# Minibinder swaps against a clostridial YhcH/YjgK/YiaL family protein

Target sequence: MLYDRLENIEQYTGLFENLDTAIAYIAEHDLDELPEGRTDIDGDKVYVKVTESDTAPSEDREFEMHEKYIDIQIDLSGVELFEVALGELEESAPYDETTDAALYKAPLSCAGVLGEDRFVIFMTNEAHKALVRAAGCDRVRKAIFKVARD

Starting minibinder sequence, 92 residues: NIMGISTKEMEKFMREIRELMRKYGLTRKVRALRYLIYLIQKLNRNLNASKEKIKEIVKEILETIEKAKKKVEAEEMLKLLERTKNFFKKFQ

Structure prediction before any mutation:
């Protein structure tokens, strides 16, 4: 996981090409002007989805692990918690190629805040949970960049 | 480094710009400031490119500084942007 203030995101360039493409887009665009739904940045290699979603208590959210895409998550309005699983994972659903996700339970996690001009990057082997309720905020608007790992 | 552009000075400008963006809450309000930092870092990682490529990036830096100055009210940031401009003008 990479977690930082949005003004620091250029420091994470130079790792691989598709991540650089996403970071360049984030630097070049007003994210508040993105339309709801999917916007292609480089076909299926890099795209962004803008959604409005409800938050829920942590126990009502499952951990997800992706195989194909890295996530960059940025809250455009509202505040939420994310969690990254620590230690042992209990599979609750097998990998589904149509969602690029397998589902897990984990007894331990580390947590952080999204919103407040922050981003998080979840890697393809990293079980993570988002849309966890924070500060009484029931609903968020967020950008999720999908970055092909290859 | 064919143009002799100081990496130490570029890193200093990027740090100072980030600090003032945080101080004045400009991170999402003024996109041009994020793009400016991105371009300076792009230049810093491409100092072995041709003079033509380097000058192209410098031109875009200077244009982006002017765009940012139009949207910033904080005097501290405006002074920093002017210092940044004067540094990069040397490499046009």

The site on the target, a YhcH/YjgK/YiaL family protein from Clostridia, was largely acidic. It took in helical residues L6, E7, N8, E10 and Q11, a second helical patch of I23, A24, I26, A27 and E28, and D32, also in a helix. Strands contributed R5, D75 and L76, and loops supplied T13, G14, H29, D30 and D117. The binder faced this surface with helix 1, helix 2 and the loop between them.

Nothing here rests on binding measurements; every structure and every outcome was computed. Each candidate was made from the best design at that point, called the current lead, and compared with it.

## R18Y

In helix 1 of the starting binder, R18 lay against target E7, N8 and Q11 and formed a salt bridge with E10. What the R18Y swap did to predicted binding was reduce it sharply. The candidate could not be placed reliably on the target, so its contacts were unknown. Tyrosine has no positive charge, and losing the pairing with target E10 was a likely cause.

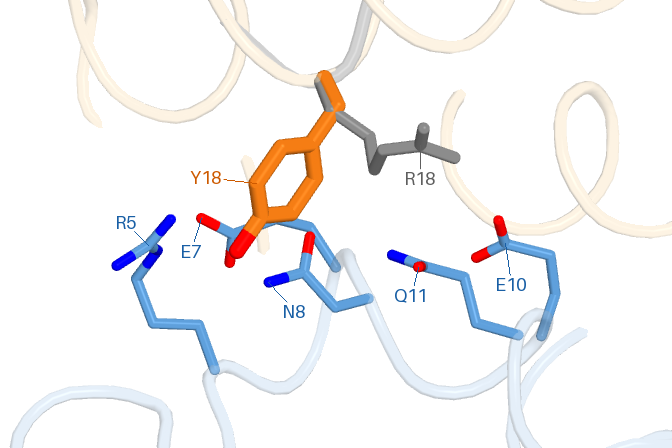
R18Y laid onto the earlier design's pose, with the old side chain in gray, the new one in orange and target R5, E7, N8, E10 and Q11 in blue. Here and below, any dashes link polar atoms that lie close in one sampled model; the description keeps to bonds found in a majority of the models.

## I37E

Binder I37, in helix 2, rested against target E10. Our model suggested that I37E greatly hindered recognition of the target. No dependable bound structure emerged, but the swap would have put a carboxylate beside that of target E10, probably turning a nonpolar contact into a repulsive one.

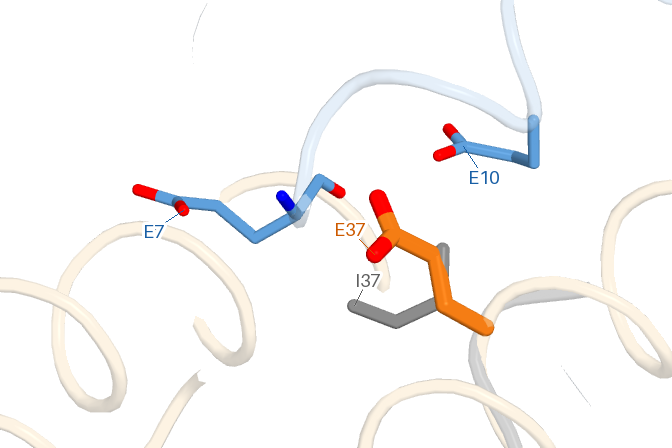
I37E laid onto the earlier design's pose, with target E7 and E10.

## R28Y

From the binder's loop, R28 touched target L6 and L76, formed salt bridges with D32 and D117, and hydrogen-bonded to the L76 backbone. The prediction for R28Y was a far looser binder than the current lead. Its position on the target was uncertain. A neutral, rigid ring could not have kept the salt bridges and may have fitted poorly where the flexible arginine had been.

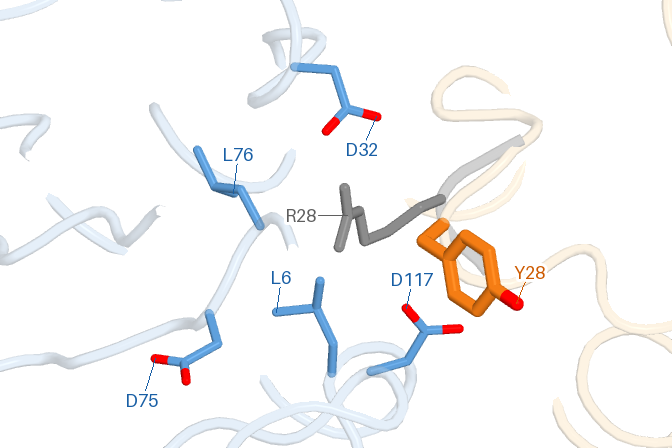
R28Y laid onto the earlier design's pose, with target L6, D32, D75, L76 and D117.

## R28F

Phenylalanine replaced the same binder arginine, the partner of target L6, D32, L76 and D117. All told, the R28F candidate was predicted to bind much more weakly. The modelled complex was too doubtful to show contacts. Phenylalanine can suit leucine neighbours, but it presumably had little to offer the target's aspartates or backbone.

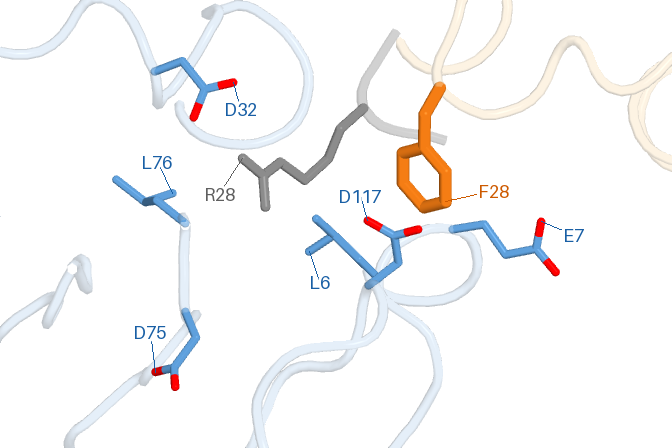
R28F with target L6, E7, D32, D75, L76 and D117.

## T27H

Binder T27, also in the loop, nestled among target L6, E7 and D117 and hydrogen-bonded to E7. What T27H did to computed binding was cut it severely. No trustworthy arrangement of the two proteins was found. Histidine can form hydrogen bonds too, so the trouble may have been its larger size and the different placement of its polar atoms.

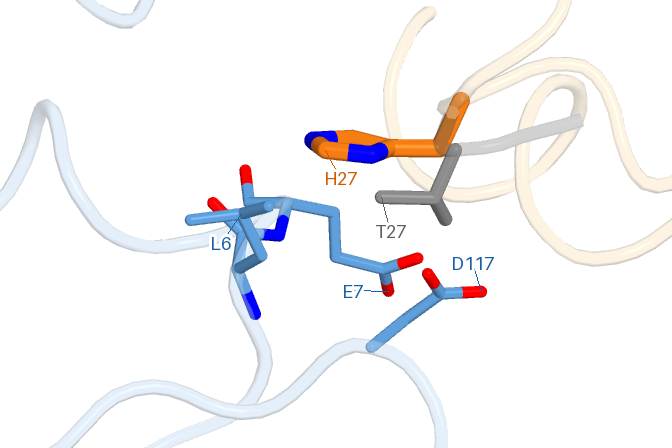
T27H with target L6, E7 and D117.

## R34V

In binder helix 2, R34 leaned on target L6 and hydrogen-bonded to the backbone of I26 and H29. Our model suggested that R34V strongly impaired recognition. The candidate's binding geometry remained unsettled. A short, nonpolar valine side chain cannot make those hydrogen bonds, and valine is also less suited to a helix; either could have contributed.

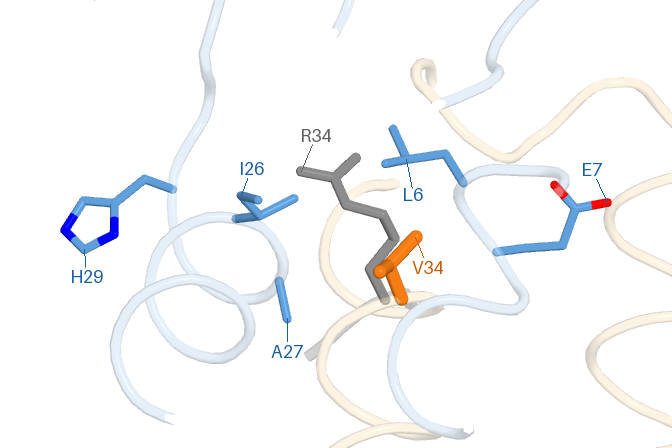
R34V with target L6, E7, I26, A27 and H29.

## R28L

This swap put leucine in place of binder R28, which bridged to target D32 and D117 and lay alongside L6 and L76. R28L came out as a looser predicted binder than the current lead, though the drop was smaller than with the aromatic swaps. Its contacts could not be assigned with confidence. Leucine may have been easier to accommodate than a ring, while still giving up the charge.

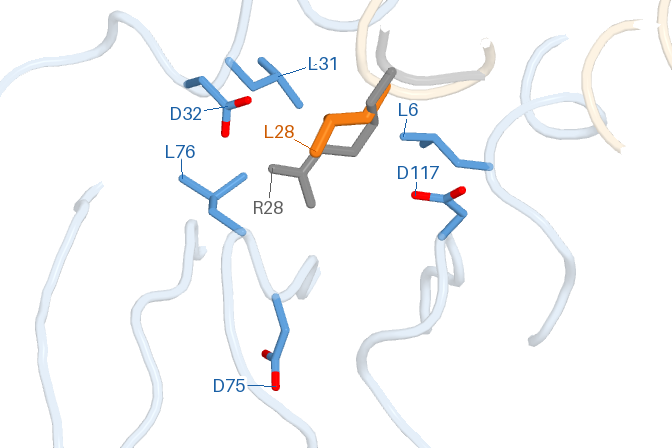
R28L with target L6, L31, D32, D75, L76 and D117.

## R18T

Threonine replaced binder R18, which reached across target E7, N8 and Q11 and paired with E10. All told, the R18T candidate was expected to bind far more weakly. It had no well-defined placement on the target. A small polar residue had now fared as badly as a large aromatic one, which pointed to the missing positive charge as the shared problem.

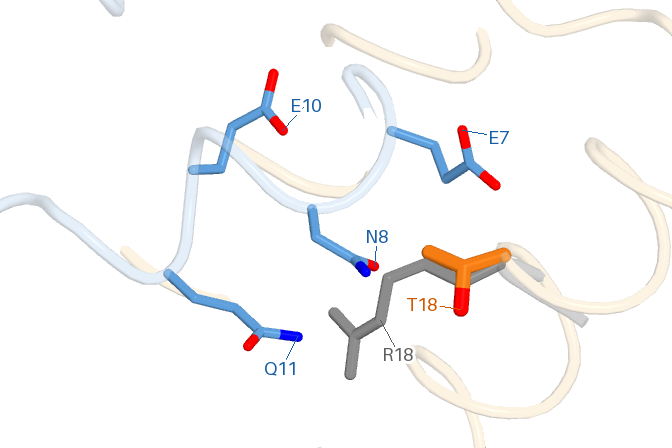
R18T with target E7, N8, E10 and Q11.

## R28T

Binder R28, with its salt bridges to target D32 and D117 and its hydrogen bond to the L76 backbone, was changed to threonine. The predicted effect of R28T was to reduce binding relative to the current lead. The bound arrangement was again unclear. Threonine has a hydroxyl, but it is uncharged and was probably too short to reach the arginine's partners.

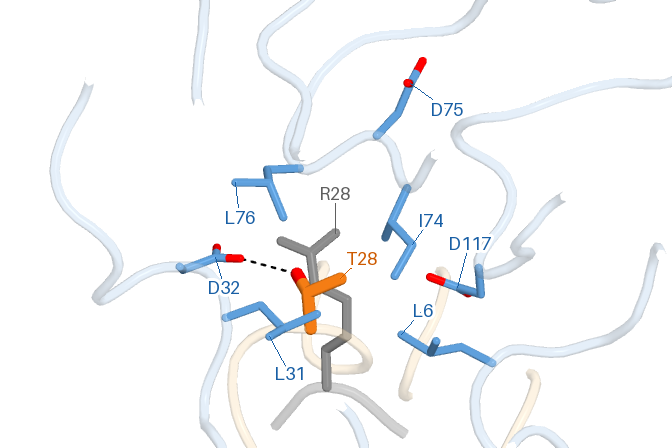
R28T with target L6, L31, D32, I74, D75, L76 and D117.

## R18K

Lysine replaced binder R18, the residue that touched target E7, N8 and Q11 and formed a salt bridge with E10. Our model suggested that R18K enhanced recognition of the target, and this candidate became the current lead.

Binder K18 kept the salt bridge and the contacts with target E7 and N8, no longer touched Q11, and added a hydrogen bond to N8. Elsewhere, binder R22 came against target E7 and formed a salt bridge with it, while binder Y35 lost a hydrogen bond to target E28. The slimmer lysine seemed to preserve the useful charge while letting helix 1 settle more favorably.

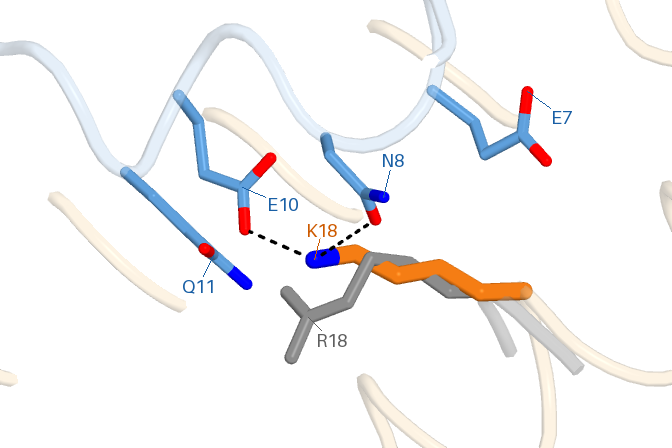
R18K with target E7, N8, E10 and Q11.

## R28H

In the lead carrying R18K, binder R28 touched target L6 and L76, paired with D32 and D117, and hydrogen-bonded to the backbone of D75 and L76. The prediction for R28H was a looser binder than the current lead. Binder H28 touched target D32 and hydrogen-bonded to it, but the salt bridges, backbone bonds and leucine contacts were gone. Shorter and mostly neutral, histidine apparently could not span this part of the site.

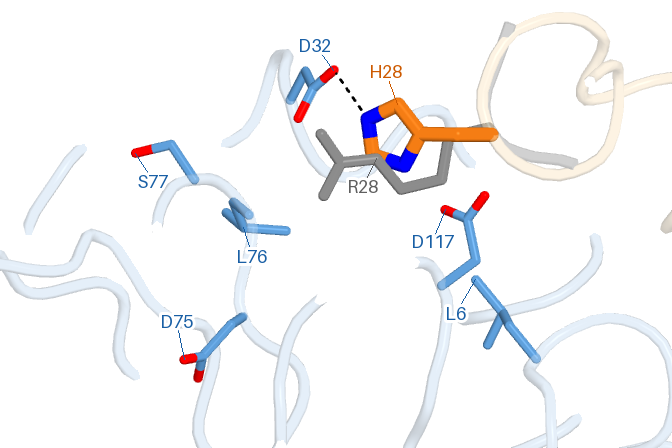
R28H with target L6, D32, D75, L76, S77 and D117.

## R28K

Lysine took the place of binder R28 among target L6, D32, D75, L76 and D117. All told, the R28K candidate bound more weakly in the model. Binder K28 kept a hydrogen bond to the target L76 backbone and lay against D117, but formed no salt bridge. Positive charge alone therefore seemed insufficient here. Arginine's broad guanidinium group can engage several acceptors spread across a site, which is harder for lysine's compact amine.

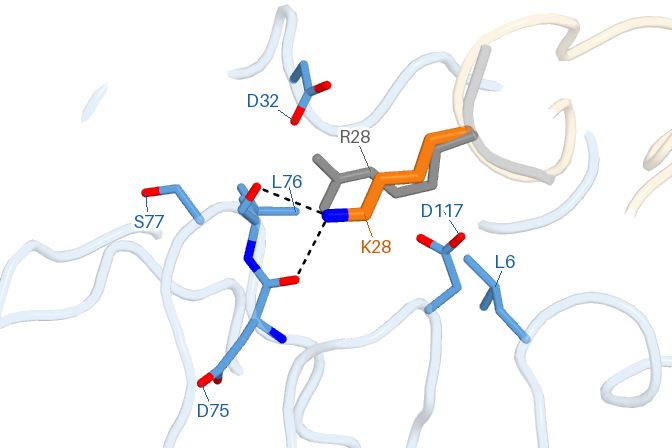
R28K with target L6, D32, D75, L76, S77 and D117.

## Y38Q

Binder Y38, in helix 2, covered target A24 and A27. What Y38Q did to predicted binding was weaken it greatly. The resulting complex was too uncertain to interpret. Small alanine side chains leave a shallow nonpolar surface that suits an aromatic ring, and a narrow, polar glutamine probably covered it poorly.

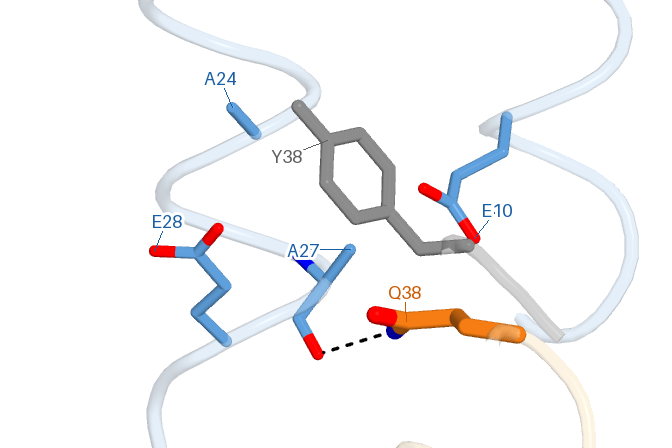
Y38Q with target E10, A24, A27 and E28.

## I37L

Binder I37, which sat against target E10, was exchanged for its isomer leucine. Our model suggested that I37L improved recognition, and the current lead became R18K+I37L. Binder L37 also sat against target E10, so the contacts did not explain the gain. Leucine's greater preference for helices, or a subtly better fit, may have helped.

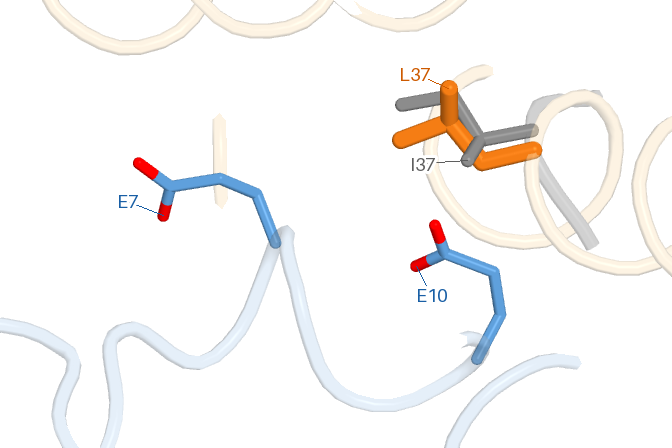
I37L with target E7 and E10.

## K18R

Binder K18 touched target E7 and N8, hydrogen-bonded to N8 and paired with E10; this swap restored arginine with binder L37 in place. K18R came out as a looser predicted binder than the current lead, and lysine stayed.

The arginine kept the salt bridge and regained target Q11, but lacked the N8 hydrogen bond. Binder R22 also lost its close contact with target E7, and binder R45 lost a hydrogen bond to the target Q11 backbone. Since charge was unchanged, the preference for lysine in both backgrounds likely reflected shape and hydrogen bonding.

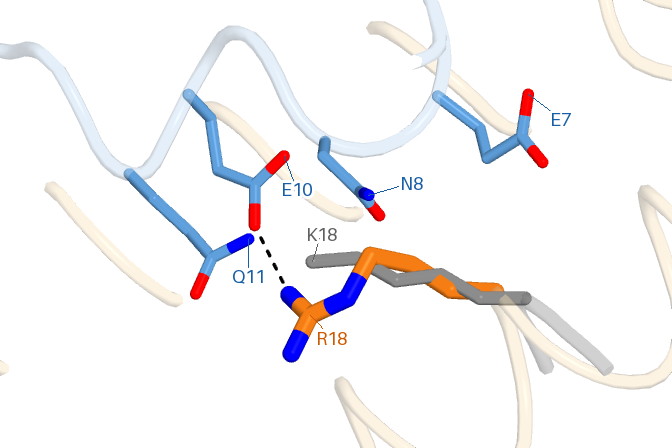
K18R with target E7, N8, E10 and Q11.

## R22Y

In binder helix 1, R22 lay against target R5 and E7, close to the like charge of the former and in a salt bridge with the latter. All told, the R22Y candidate was predicted to bind more weakly. Binder Y22 only grazed those target residues. Any relief from repulsion was apparently outweighed by losing the salt bridge and the snug contact.

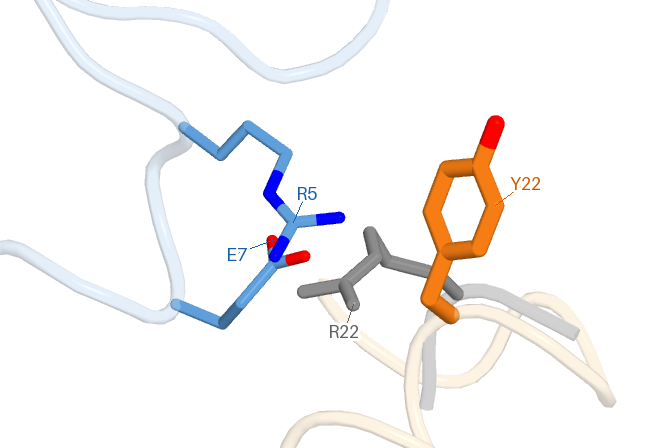
R22Y with target R5 and E7.

## M14K

Binder M14, in helix 1, made only glancing contact with target E10. What M14K did to computed binding was improve it, and the current lead became M14K+R18K+I37L.

Binder K14 formed a salt bridge with target E10, joining binder K18 from a helical turn away. Elsewhere, binder R34 gained contact with target A27, and binder R45 settled against target T13 while losing its hydrogen bond to the Q11 backbone. The likeliest source of the gain was the new charge pair at a position that had contributed little.

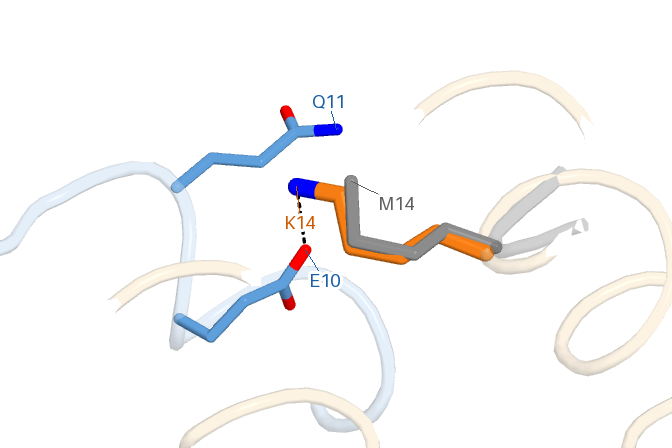
M14K with target E10 and Q11.

## R45V

Binder R45, farther along helix 2, rested on target T13 and hydrogen-bonded to it. Our model suggested that R45V severely hindered recognition. Binder V45 made no lasting contact with the target. More distant contacts also went: binder M21 no longer touched target E7, nor binder T27 target D117. The long arginine may have secured this edge of the interface and so helped seat the rest.

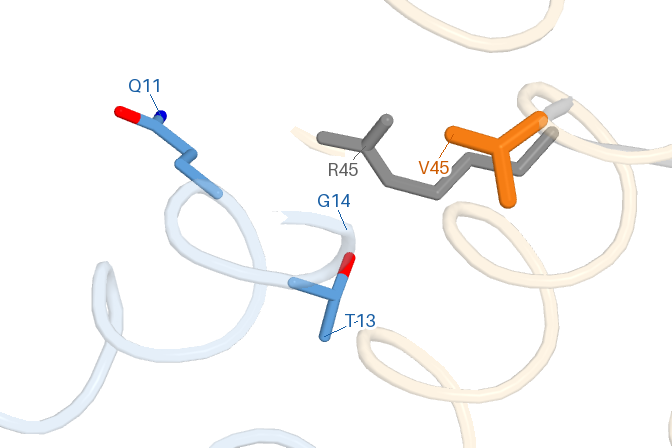
R45V with target Q11, T13 and G14.

## M14K+R18K+I37L

The best design overall carried M14K+R18K+I37L. It ranked far above the start in predicted binding, and its interface was modelled with confidence.

Final minibinder sequence: NIMGISTKEMEKFKREIKELMRKYGLTRKVRALRYLLYLIQKLNRNLNASKEKIKEIVKEILETIEKAKKKVEAEEMLKLLERTKNFFKKFQ

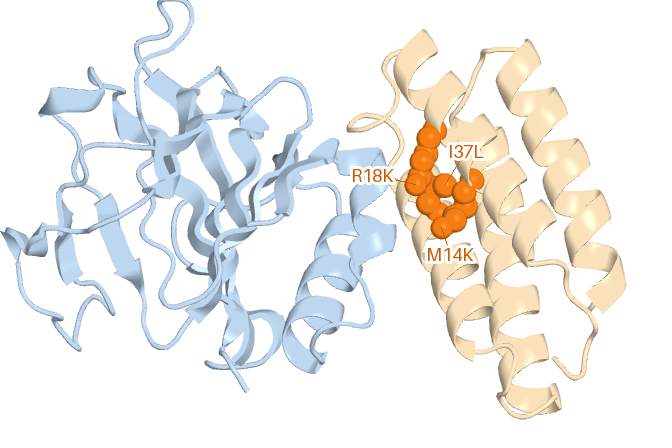
The whole final complex, with the target in pale blue, the binder in pale orange and the side chains changed by M14K+R18K+I37L as orange spheres.

## What the predictions favored

Along binder helix 1, the predictions favored positive side chains facing the target's glutamates: K14 and K18 at target E10, and R22 at target E7 despite the nearby target R5. The choice of cation mattered. Lysine beat arginine at binder position 18, whereas arginine beat every alternative tried at binder position 28, lysine included. In the final model, that arginine paired with target D32, touched L6 and L76, and hydrogen-bonded to the L76 backbone. Its loop neighbour, binder position 27, did better with compact threonine than with histidine.

On binder helix 2, the favored residues were long hydrogen-bond donors, R34 for the target I26 and H29 backbone and R45 for target T13, along with aromatic Y38 over target A24 and A27 and nonpolar L37 beside target E10. Binder M21, R31, Y35 and Q41 also lined the interface, but their preferences were not tested.

The predictions argued against placing an acid next to target E10, removing the charge at binder positions 18, 22 or 28, shortening binder R34 or R45 to valine, and trading the ring of binder Y38 for glutamine.